Interviewer: The target is a DUF6522 family protein from Roseobacteraceae, possibly a single domain of it: MKLSLANGQVTVDGADLAPLLAMEPDGLRRKMRDGDVRILSETGEGDDAGRQRVTFWTKQWRVRLTCDAEGVVVKQSRARIGP

The starting binder is a nanobody: QVQLQESGGGLVQAGGSLRLSCAASERTLSISATGWFRQGPGKEREFAAAIRWSDGSTYYADSVKGRFTISRDNDKNTVYLQMNSLKPDDTAVYYCAAEEVYDLGGGPAIIIVFYWGQGTQVTVSS

Predicted structure:
């Protein structure tokens, strides 16, 4: 999985993200518009300089993607956090 | 299902201008933002510009700032990309994209693309 990084913007294809959150793309889009998906973006420091980490939360899942400076995902974690 | 129809592509000489249009289908779906990505020969698809429907906020890649202008017509569900001072490096297939945009204060914006158009070819000759 590869993210697009350009001019301080990170682009993720919804078709790639939605399965990680156990839903269809249209369902994910609706949840995002309804404010039911939380997003956190973090820039790496020190030994992690040049990396970007993006975390997505729904009621059921936390998905965390860490990518290098080229947008290649080098770490991916997924945790169930609700029913 | 949202369908996006691009138009306005073509062949133009360097220094010229083109205006691309992206019309959303007649289906009534709320779209947070609409934008343009492009893919040049041998390159990955890259972000070019986007506009938020609610407040008209715009976002541009550095490579097109000052030359490209994105705008919207809420009544026609249509987004326009005015491309001026075109260069051969602007040659690409331009894709309309329907997306959600998160503008994280102090951090990079996050773009999630949900629908892609079919693409329209823009060719800039020297």
């Amino acid at each position: 999985m590869k993210l697009s990084l350009a001019n301080g913007q990170v682009t993720v294809d919804g078709a790639d993200l939605a399965p990680l959150l156990a839903m269809e793309p249209d369902g994910l889009r609706r949840k995002m518009r309804d404010g039911d998906v939380r997003i956190l973006s973090e820039t790496g420091e020190g030994d992690d300089a040049g990396r970007q980490r993006v975390t997505f939360w729904t009621k059921q899942w936390r998905v965390r993607l860490t990518c290098d400076a080229e947008g290649v995902v080098v770490k991916q974690s997924r945790a169930r956090i609700g029913p | 299902q949202v369908q996006l129809q691009e138009s306005g592509g073509g062949l133009v000489q360097a220094g010229g201008s083109l205006r691309l249009s992206c019309a959303a289908s007649e289906r009534t779906l709320s779209i947070s933002a609409t934008g343009w990505f492009r893919q040049g020969p041998g390159k990955e698809r890259e972000f070019a510009a986007a506009i938020r429907w609610s407040d008209g906020s715009t976002y541009y890649a550095d490579s097109v700032k000052g030359r490209f202008t994105i705008s919207r017509d809420n009544d026609k569900n249509t987004v326009y990309l005015q491309m001026n001072s075109l260069k051969p490096d602007d040659t690409a297939v331009y894709y309309c994209a329907a997306e959600e945009v998160y503008d994280l204060g102090g951090g990079p914006a996050i773009i999630i693309v949900f629908y892609w158009g079919q693409g329209t070819q823009v060719t800039v000759s020297s």

Where do they meet?

Designer: The binder's CDR3 runs along a target strand containing V10 and V12 and reaches a helix bearing R29, M32 and R33. CDR1 also meets that helix, while framework residues touch target K2, N7, Q9 and T11. Numbering is sequential along each chain, with no antibody scheme. Nothing here has been made or tested, so structures and binding effects alike are predictions.

Interviewer: Each mutant is compared with the parent sequence, the best design so far. Binder Y102, in CDR3, touches target M32 and I39 and hydrogen-bonds to the M32 backbone. What does Y102->H do?

Designer: Predicted binding is unchanged. Histidine keeps both neighbors but loses the hydrogen bond, which suggests that bond contributes little. The parent stays.

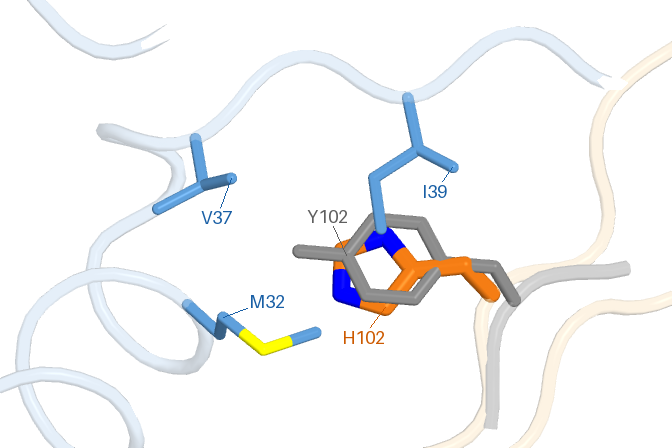
Y102->H beside target M32, V37 and I39, with the old side chain gray, the new one orange and target residues blue. The close-ups each come from a single predicted structure, whose polar contacts are dashed; only those that persist from model to model count as bonds in the text.

Interviewer: Binder Y115, also in CDR3, hydrogen-bonds to target D26 and rests against R29. How does Y115->L fare?

Designer: It is predicted to be harmless, but no improvement. Leucine makes no lasting contact with the target, so the tyrosine's interactions appear dispensable.

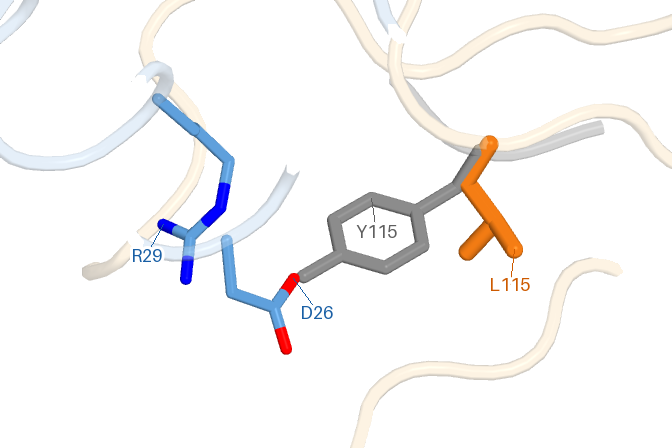
Y115->L with target D26 and R29.

Interviewer: In the same loop, I112 sits among target V12, L17, M32 and F56. What about I112->G?

Designer: That brings a large predicted loss, and the binder can no longer be placed reliably. Glycine probably leaves this hydrophobic pocket empty, and its flexibility may also loosen the loop where it pairs with the target strand.

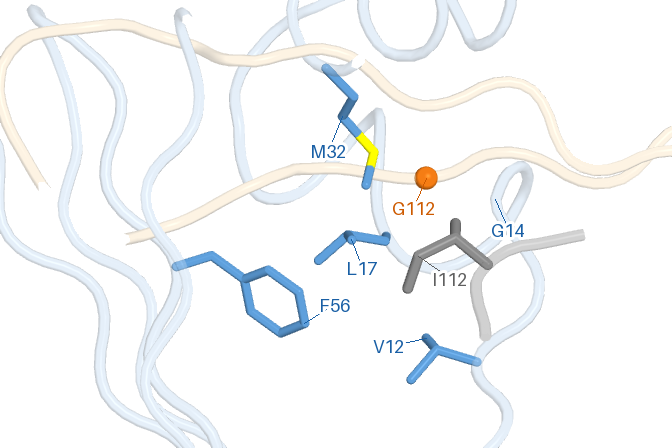
I112->G laid onto the parent's pose, with target V12, G14, L17, M32 and F56.

Interviewer: Back at binder Y102, next to target M32 and I39, what happens with Y102->S?

Designer: The calculation is indifferent to it. Serine touches only target I39, so neither the ring nor its reach to M32 seems necessary.

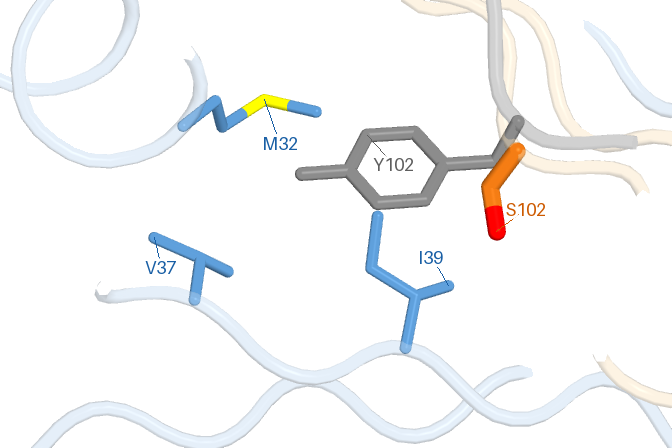
Y102->S with target M32, V37 and I39.

Interviewer: F114, in the binder's CDR3, is surrounded by target G14, P25, L28, R29 and M32. What is the outcome of F114->D?

Designer: It is computed to be unfavorable. Of those neighbors, aspartate keeps only R29, adding a backbone hydrogen bond to it, and several contacts shift elsewhere. A small charged group is probably a poor replacement for a ring covering a largely nonpolar patch.

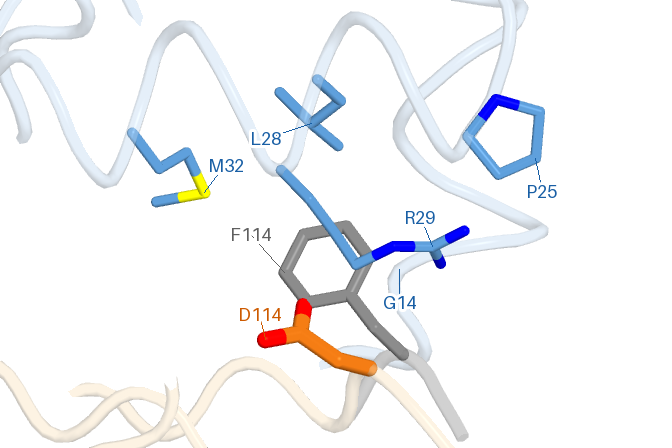
F114->D with target G14, P25, L28, R29 and M32.

Interviewer: The binder's V113 forms backbone-to-backbone hydrogen bonds with target V12 and G14. And V113->R?

Designer: The calculation strongly disfavors it and finds no trustworthy arrangement for the complex. Arginine could in principle make the same backbone bonds, so those contacts alone don't explain this. Valine suits an extended strand, and a long charged side chain may disturb that shape.

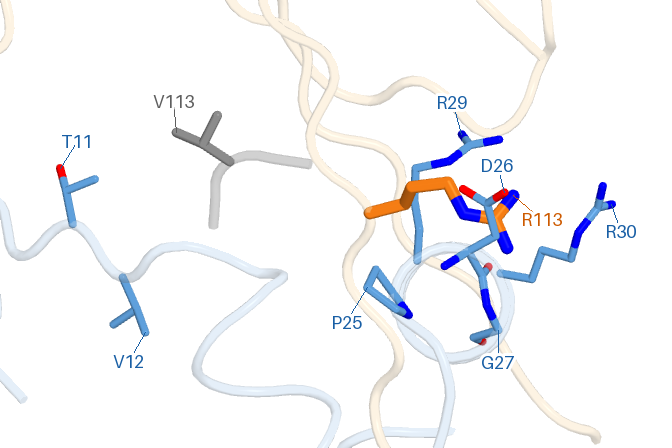
V113->R laid onto the parent's pose, with target T11, V12, P25, D26, G27, R29 and R30.

Interviewer: In CDR1, binder L29 only grazes target R29. Does L29->I matter?

Designer: There is no predicted gain or loss. Isoleucine has no persistent target contact, and exchanging similar side chains at the rim would be expected to do little.

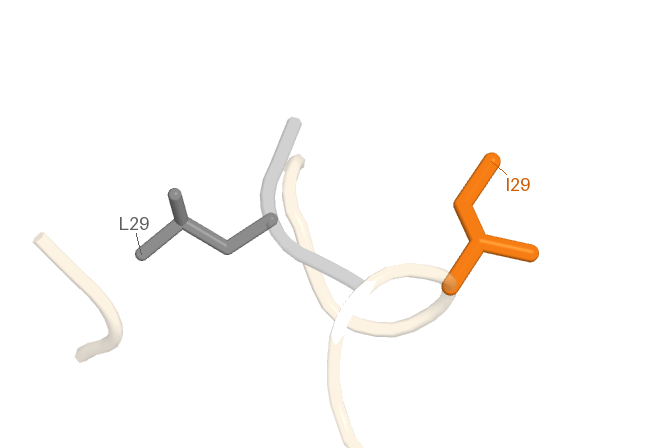
L29->I, with the old binder laid onto the new pose and no target residue near enough to draw.

Interviewer: What if binder Y102, with its contacts to target M32 and I39, is changed by Y102->Q?

Designer: That is computed to be neutral. Glutamine retains only I39. In the binder's framework, R45 gains a backbone hydrogen bond to target S4 and D62 leaves target N7, with no evident net effect.

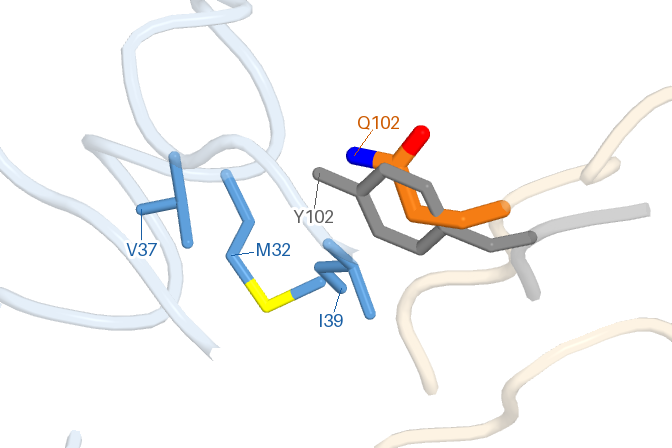
Y102->Q with target M32, V37 and I39.

Interviewer: Binder Y115 lies by target D26 and R29. How about Y115->D?

Designer: Predicted binding stays level. Aspartate forms a salt bridge with R29 and gives up the bond to D26. Exposed salt bridges often yield little, because both partners must shed water, and that may apply here.

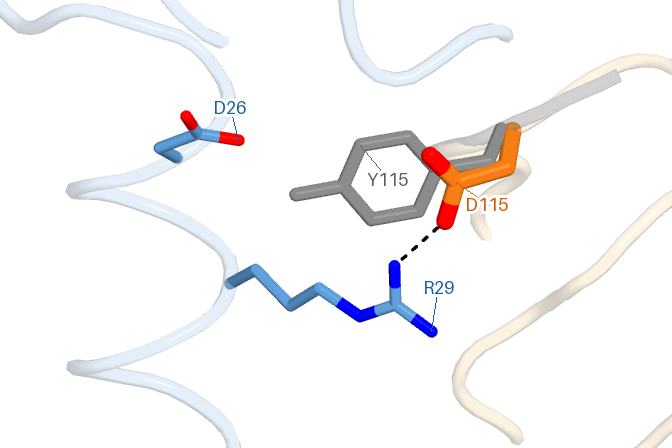
Y115->D with target D26 and R29.

Interviewer: And the same side chain in place of the binder tyrosine beside target M32 and I39, Y102->D?

Designer: It is predicted to be harmless. Aspartate still touches I39. Four different replacements have now matched tyrosine, suggesting a permissive position, and the parent remains the starting design.

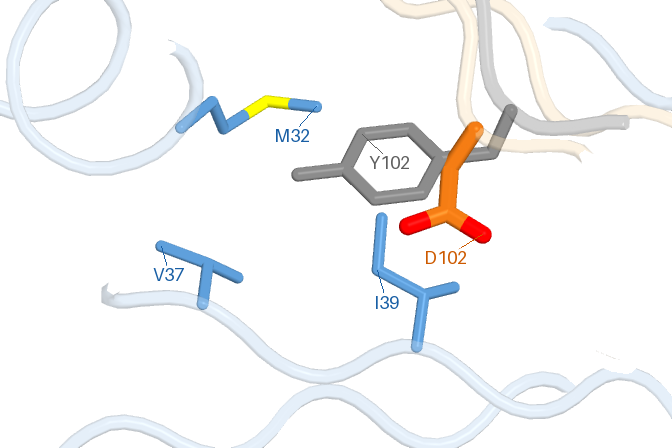
Y102->D with target M32, V37 and I39.

Interviewer: I31, in the binder's CDR1, has only glancing contact with target R29 and R33. What comes of I31->T?

Designer: Predicted binding is improved, and this mutant becomes the parent sequence. Threonine settles against R29, and neighboring binder S30 gains a backbone hydrogen bond to R33, although binder E100 loses contact with R29. A smaller, polar residue may fit better beside the arginines. The S30 bond also appears in neutral mutants, so it is unlikely to be the whole reason.

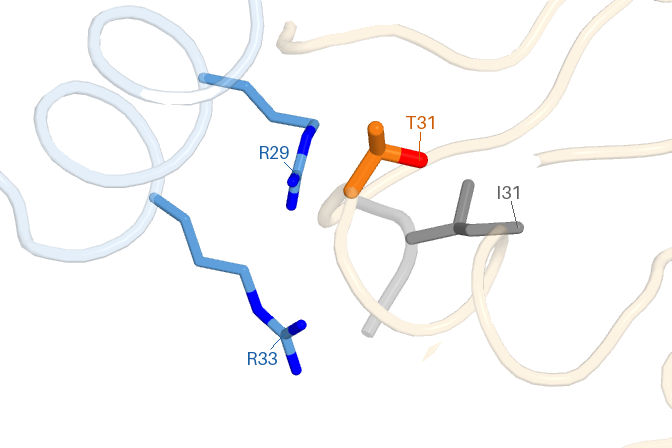
I31->T with target R29 and R33.

Interviewer: In this parent, CDR3 residue I111 pairs its backbone with target V10 and V12 and touches Q9 and T11. What does I111->K give?

Designer: A large predicted loss, with no dependable binding geometry. The side chain lies across the face of the paired strands, where lysine's charge may be poorly accommodated.

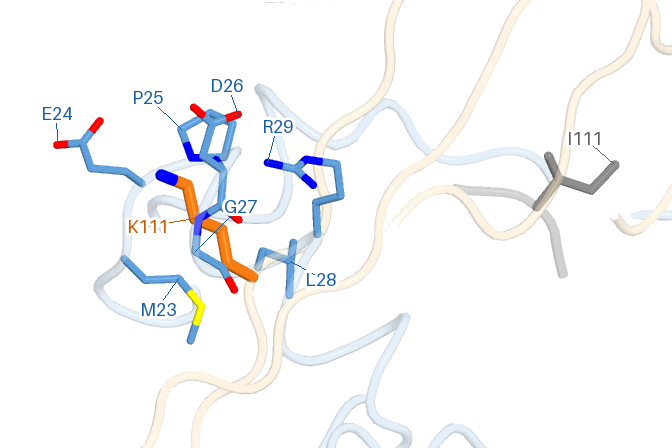
I111->K laid onto the parent's pose, with target M23, E24, P25, D26, G27, L28 and R29.

Interviewer: Two places along, binder V113 bonds to the backbone of target V12 and G14. What about V113->K?

Designer: It is predicted to be very harmful, and again the binder finds no convincing placement. Lysine and arginine fare alike, suggesting that this stretch rejects long, positive side chains, though these mutants cannot separate length from charge.

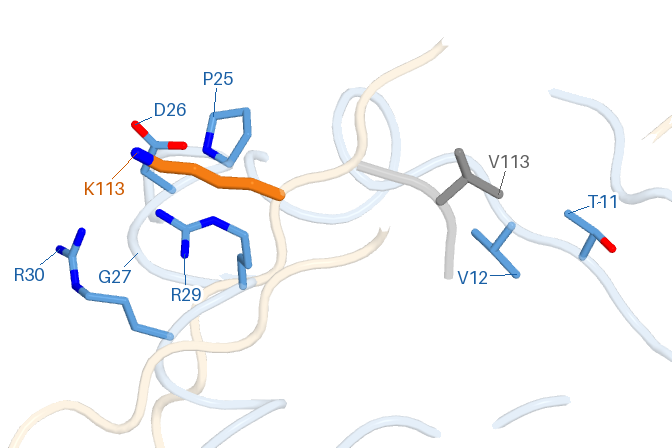
V113->K laid onto the parent's pose, with target T11, V12, P25, D26, G27, R29 and R30.

Interviewer: With T31 present, binder Y115 hydrogen-bonds to both target D26 and R29, and leans on R29. How does Y115->L do in this setting?

Designer: Predicted binding is essentially unchanged. Leucine again stays clear of the target, and binder S30 loses its backbone bond to target R33. Even with an added hydrogen bond, the tyrosine seems optional, but it stays in the parent.

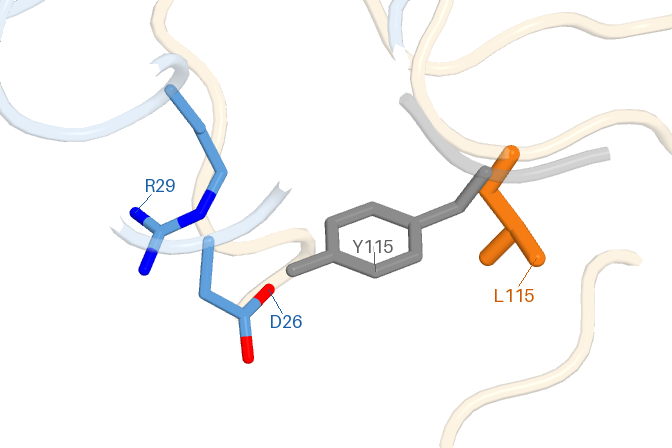
Y115->L in the T31 parent, with target D26 and R29.

Interviewer: Binder P108, in CDR3, now lies against target Q9 and V10. What is the effect of P108->Q?

Designer: The calculation favors it, so Q108 joins T31 in the parent sequence. Glutamine touches target G8 instead. Elsewhere, binder W116 gains a hydrogen bond to target D13 and binder Y102 meets target R38, while binder I112 loses target L17 and F56. Removing proline's rigid ring may let the loop settle differently as it enters the strand pairing.

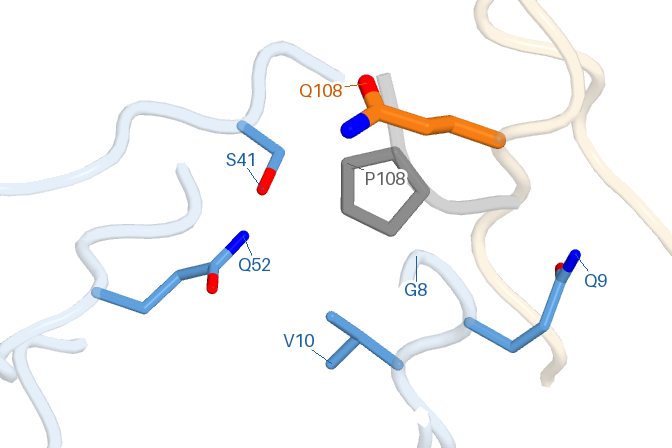
P108->Q with target G8, Q9, V10, S41 and Q52.

Interviewer: Next door, binder A109 makes backbone hydrogen bonds to target G8, Q9 and V10. And A109->T?

Designer: It is neither favored nor disfavored by the calculation, so alanine remains. Threonine keeps the bonds to G8 and V10 and drops the one to Q9. The main chain probably does most of the work here.

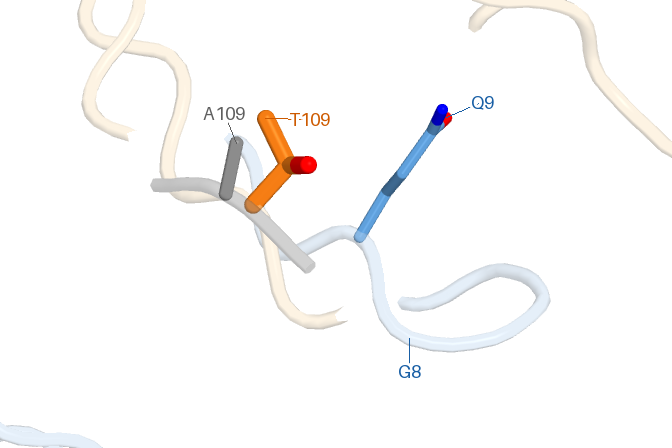
A109->T with target G8 and Q9.

Interviewer: Binder Q108 touches target G8. What does Q108->M change?

Designer: Predicted binding holds steady, and glutamine is kept. Methionine makes the same contact. That fits the idea that the earlier gain comes from removing proline, with no special need for glutamine's amide.

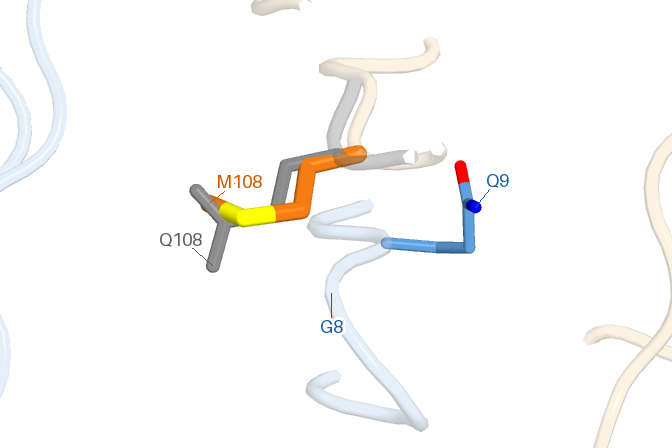
Q108->M with target G8 and Q9.

Interviewer: Binder I111 still pairs with target V10 and V12 and rests on T11. How does I111->F fare?

Designer: It is predicted to be helpful and is carried into the parent. Phenylalanine makes the same contacts, so they don't explain the gain by themselves. Elsewhere, binder Y59 reaches target Q9, binder Y60 forms a backbone hydrogen bond to target N7, and binder E100 regains target R29. A broad nonpolar ring may cover the strand better and help seat the framework, which would also fit the poor result for lysine.

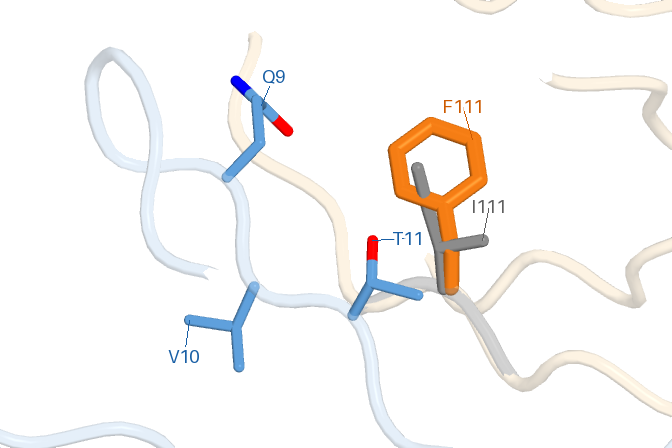
I111->F with target Q9, V10 and T11.

Interviewer: The binder's F114 still contacts target G14, P25, L28, R29 and M32. What happens with F114->T?

Designer: Predicted binding is sharply reduced, and the substitution is discarded. Threonine reaches only R29. Like aspartate, it seems too small and polar to cover this patch.

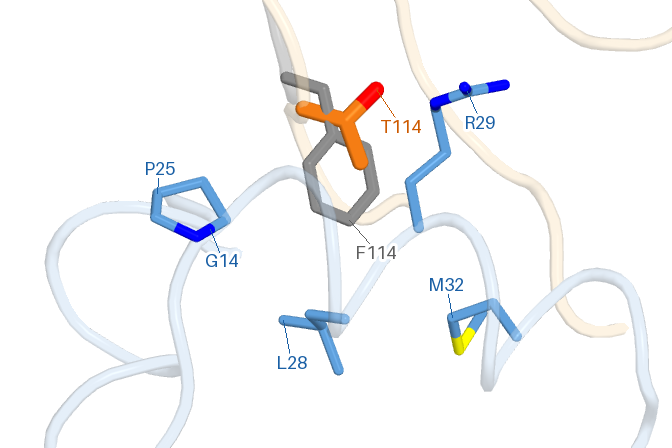
F114->T with target G14, P25, L28, R29 and M32.

Interviewer: Which design comes out best overall?

Designer: The one combining I31->T, P108->Q and I111->F. Its predicted binding is far better than the starting design's, and its interface is modelled with confidence. Its sequence is: QVQLQESGGGLVQAGGSLRLSCAASERTLSTSATGWFRQGPGKEREFAAAIRWSDGSTYYADSVKGRFTISRDNDKNTVYLQMNSLKPDDTAVYYCAAEEVYDLGGGQAIFIVFYWGQGTQVTVSS

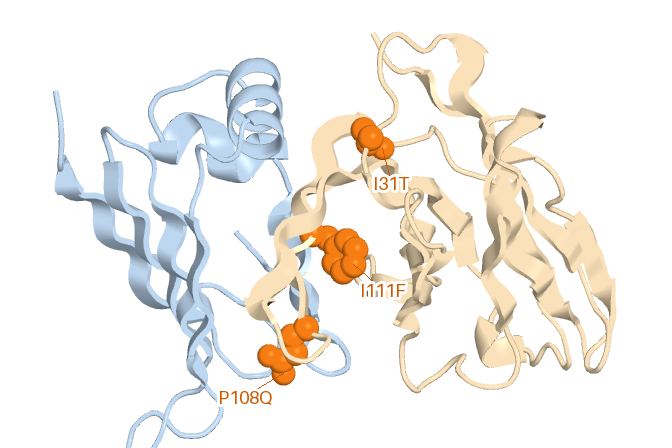
The final complex, with the target pale blue, the binder pale orange and side chains that differ from the start as orange spheres.

Interviewer: So what does this target want from a binder?

Designer: The predictions favor a CDR3 that pairs as a strand, with the backbone of binder residues 109, 111 and 113 bonding to target V10, V12 and G14. Along it they favor nonpolar side chains: phenylalanine at 111 over target T11, isoleucine at 112 against target M32, valine at 113, and phenylalanine at 114 in the patch around target P25, L28 and M32. At the edges, they prefer threonine to isoleucine at binder position 31, and glutamine or methionine to proline at 108.

Binder positions 102 and 115 accept varied side chains with no predicted gain, and 29 and 109 tolerate the modest changes tried. The substitutions to avoid, by these calculations, are lysine at 111, glycine at 112, lysine or arginine at 113, and small polar or charged residues at 114.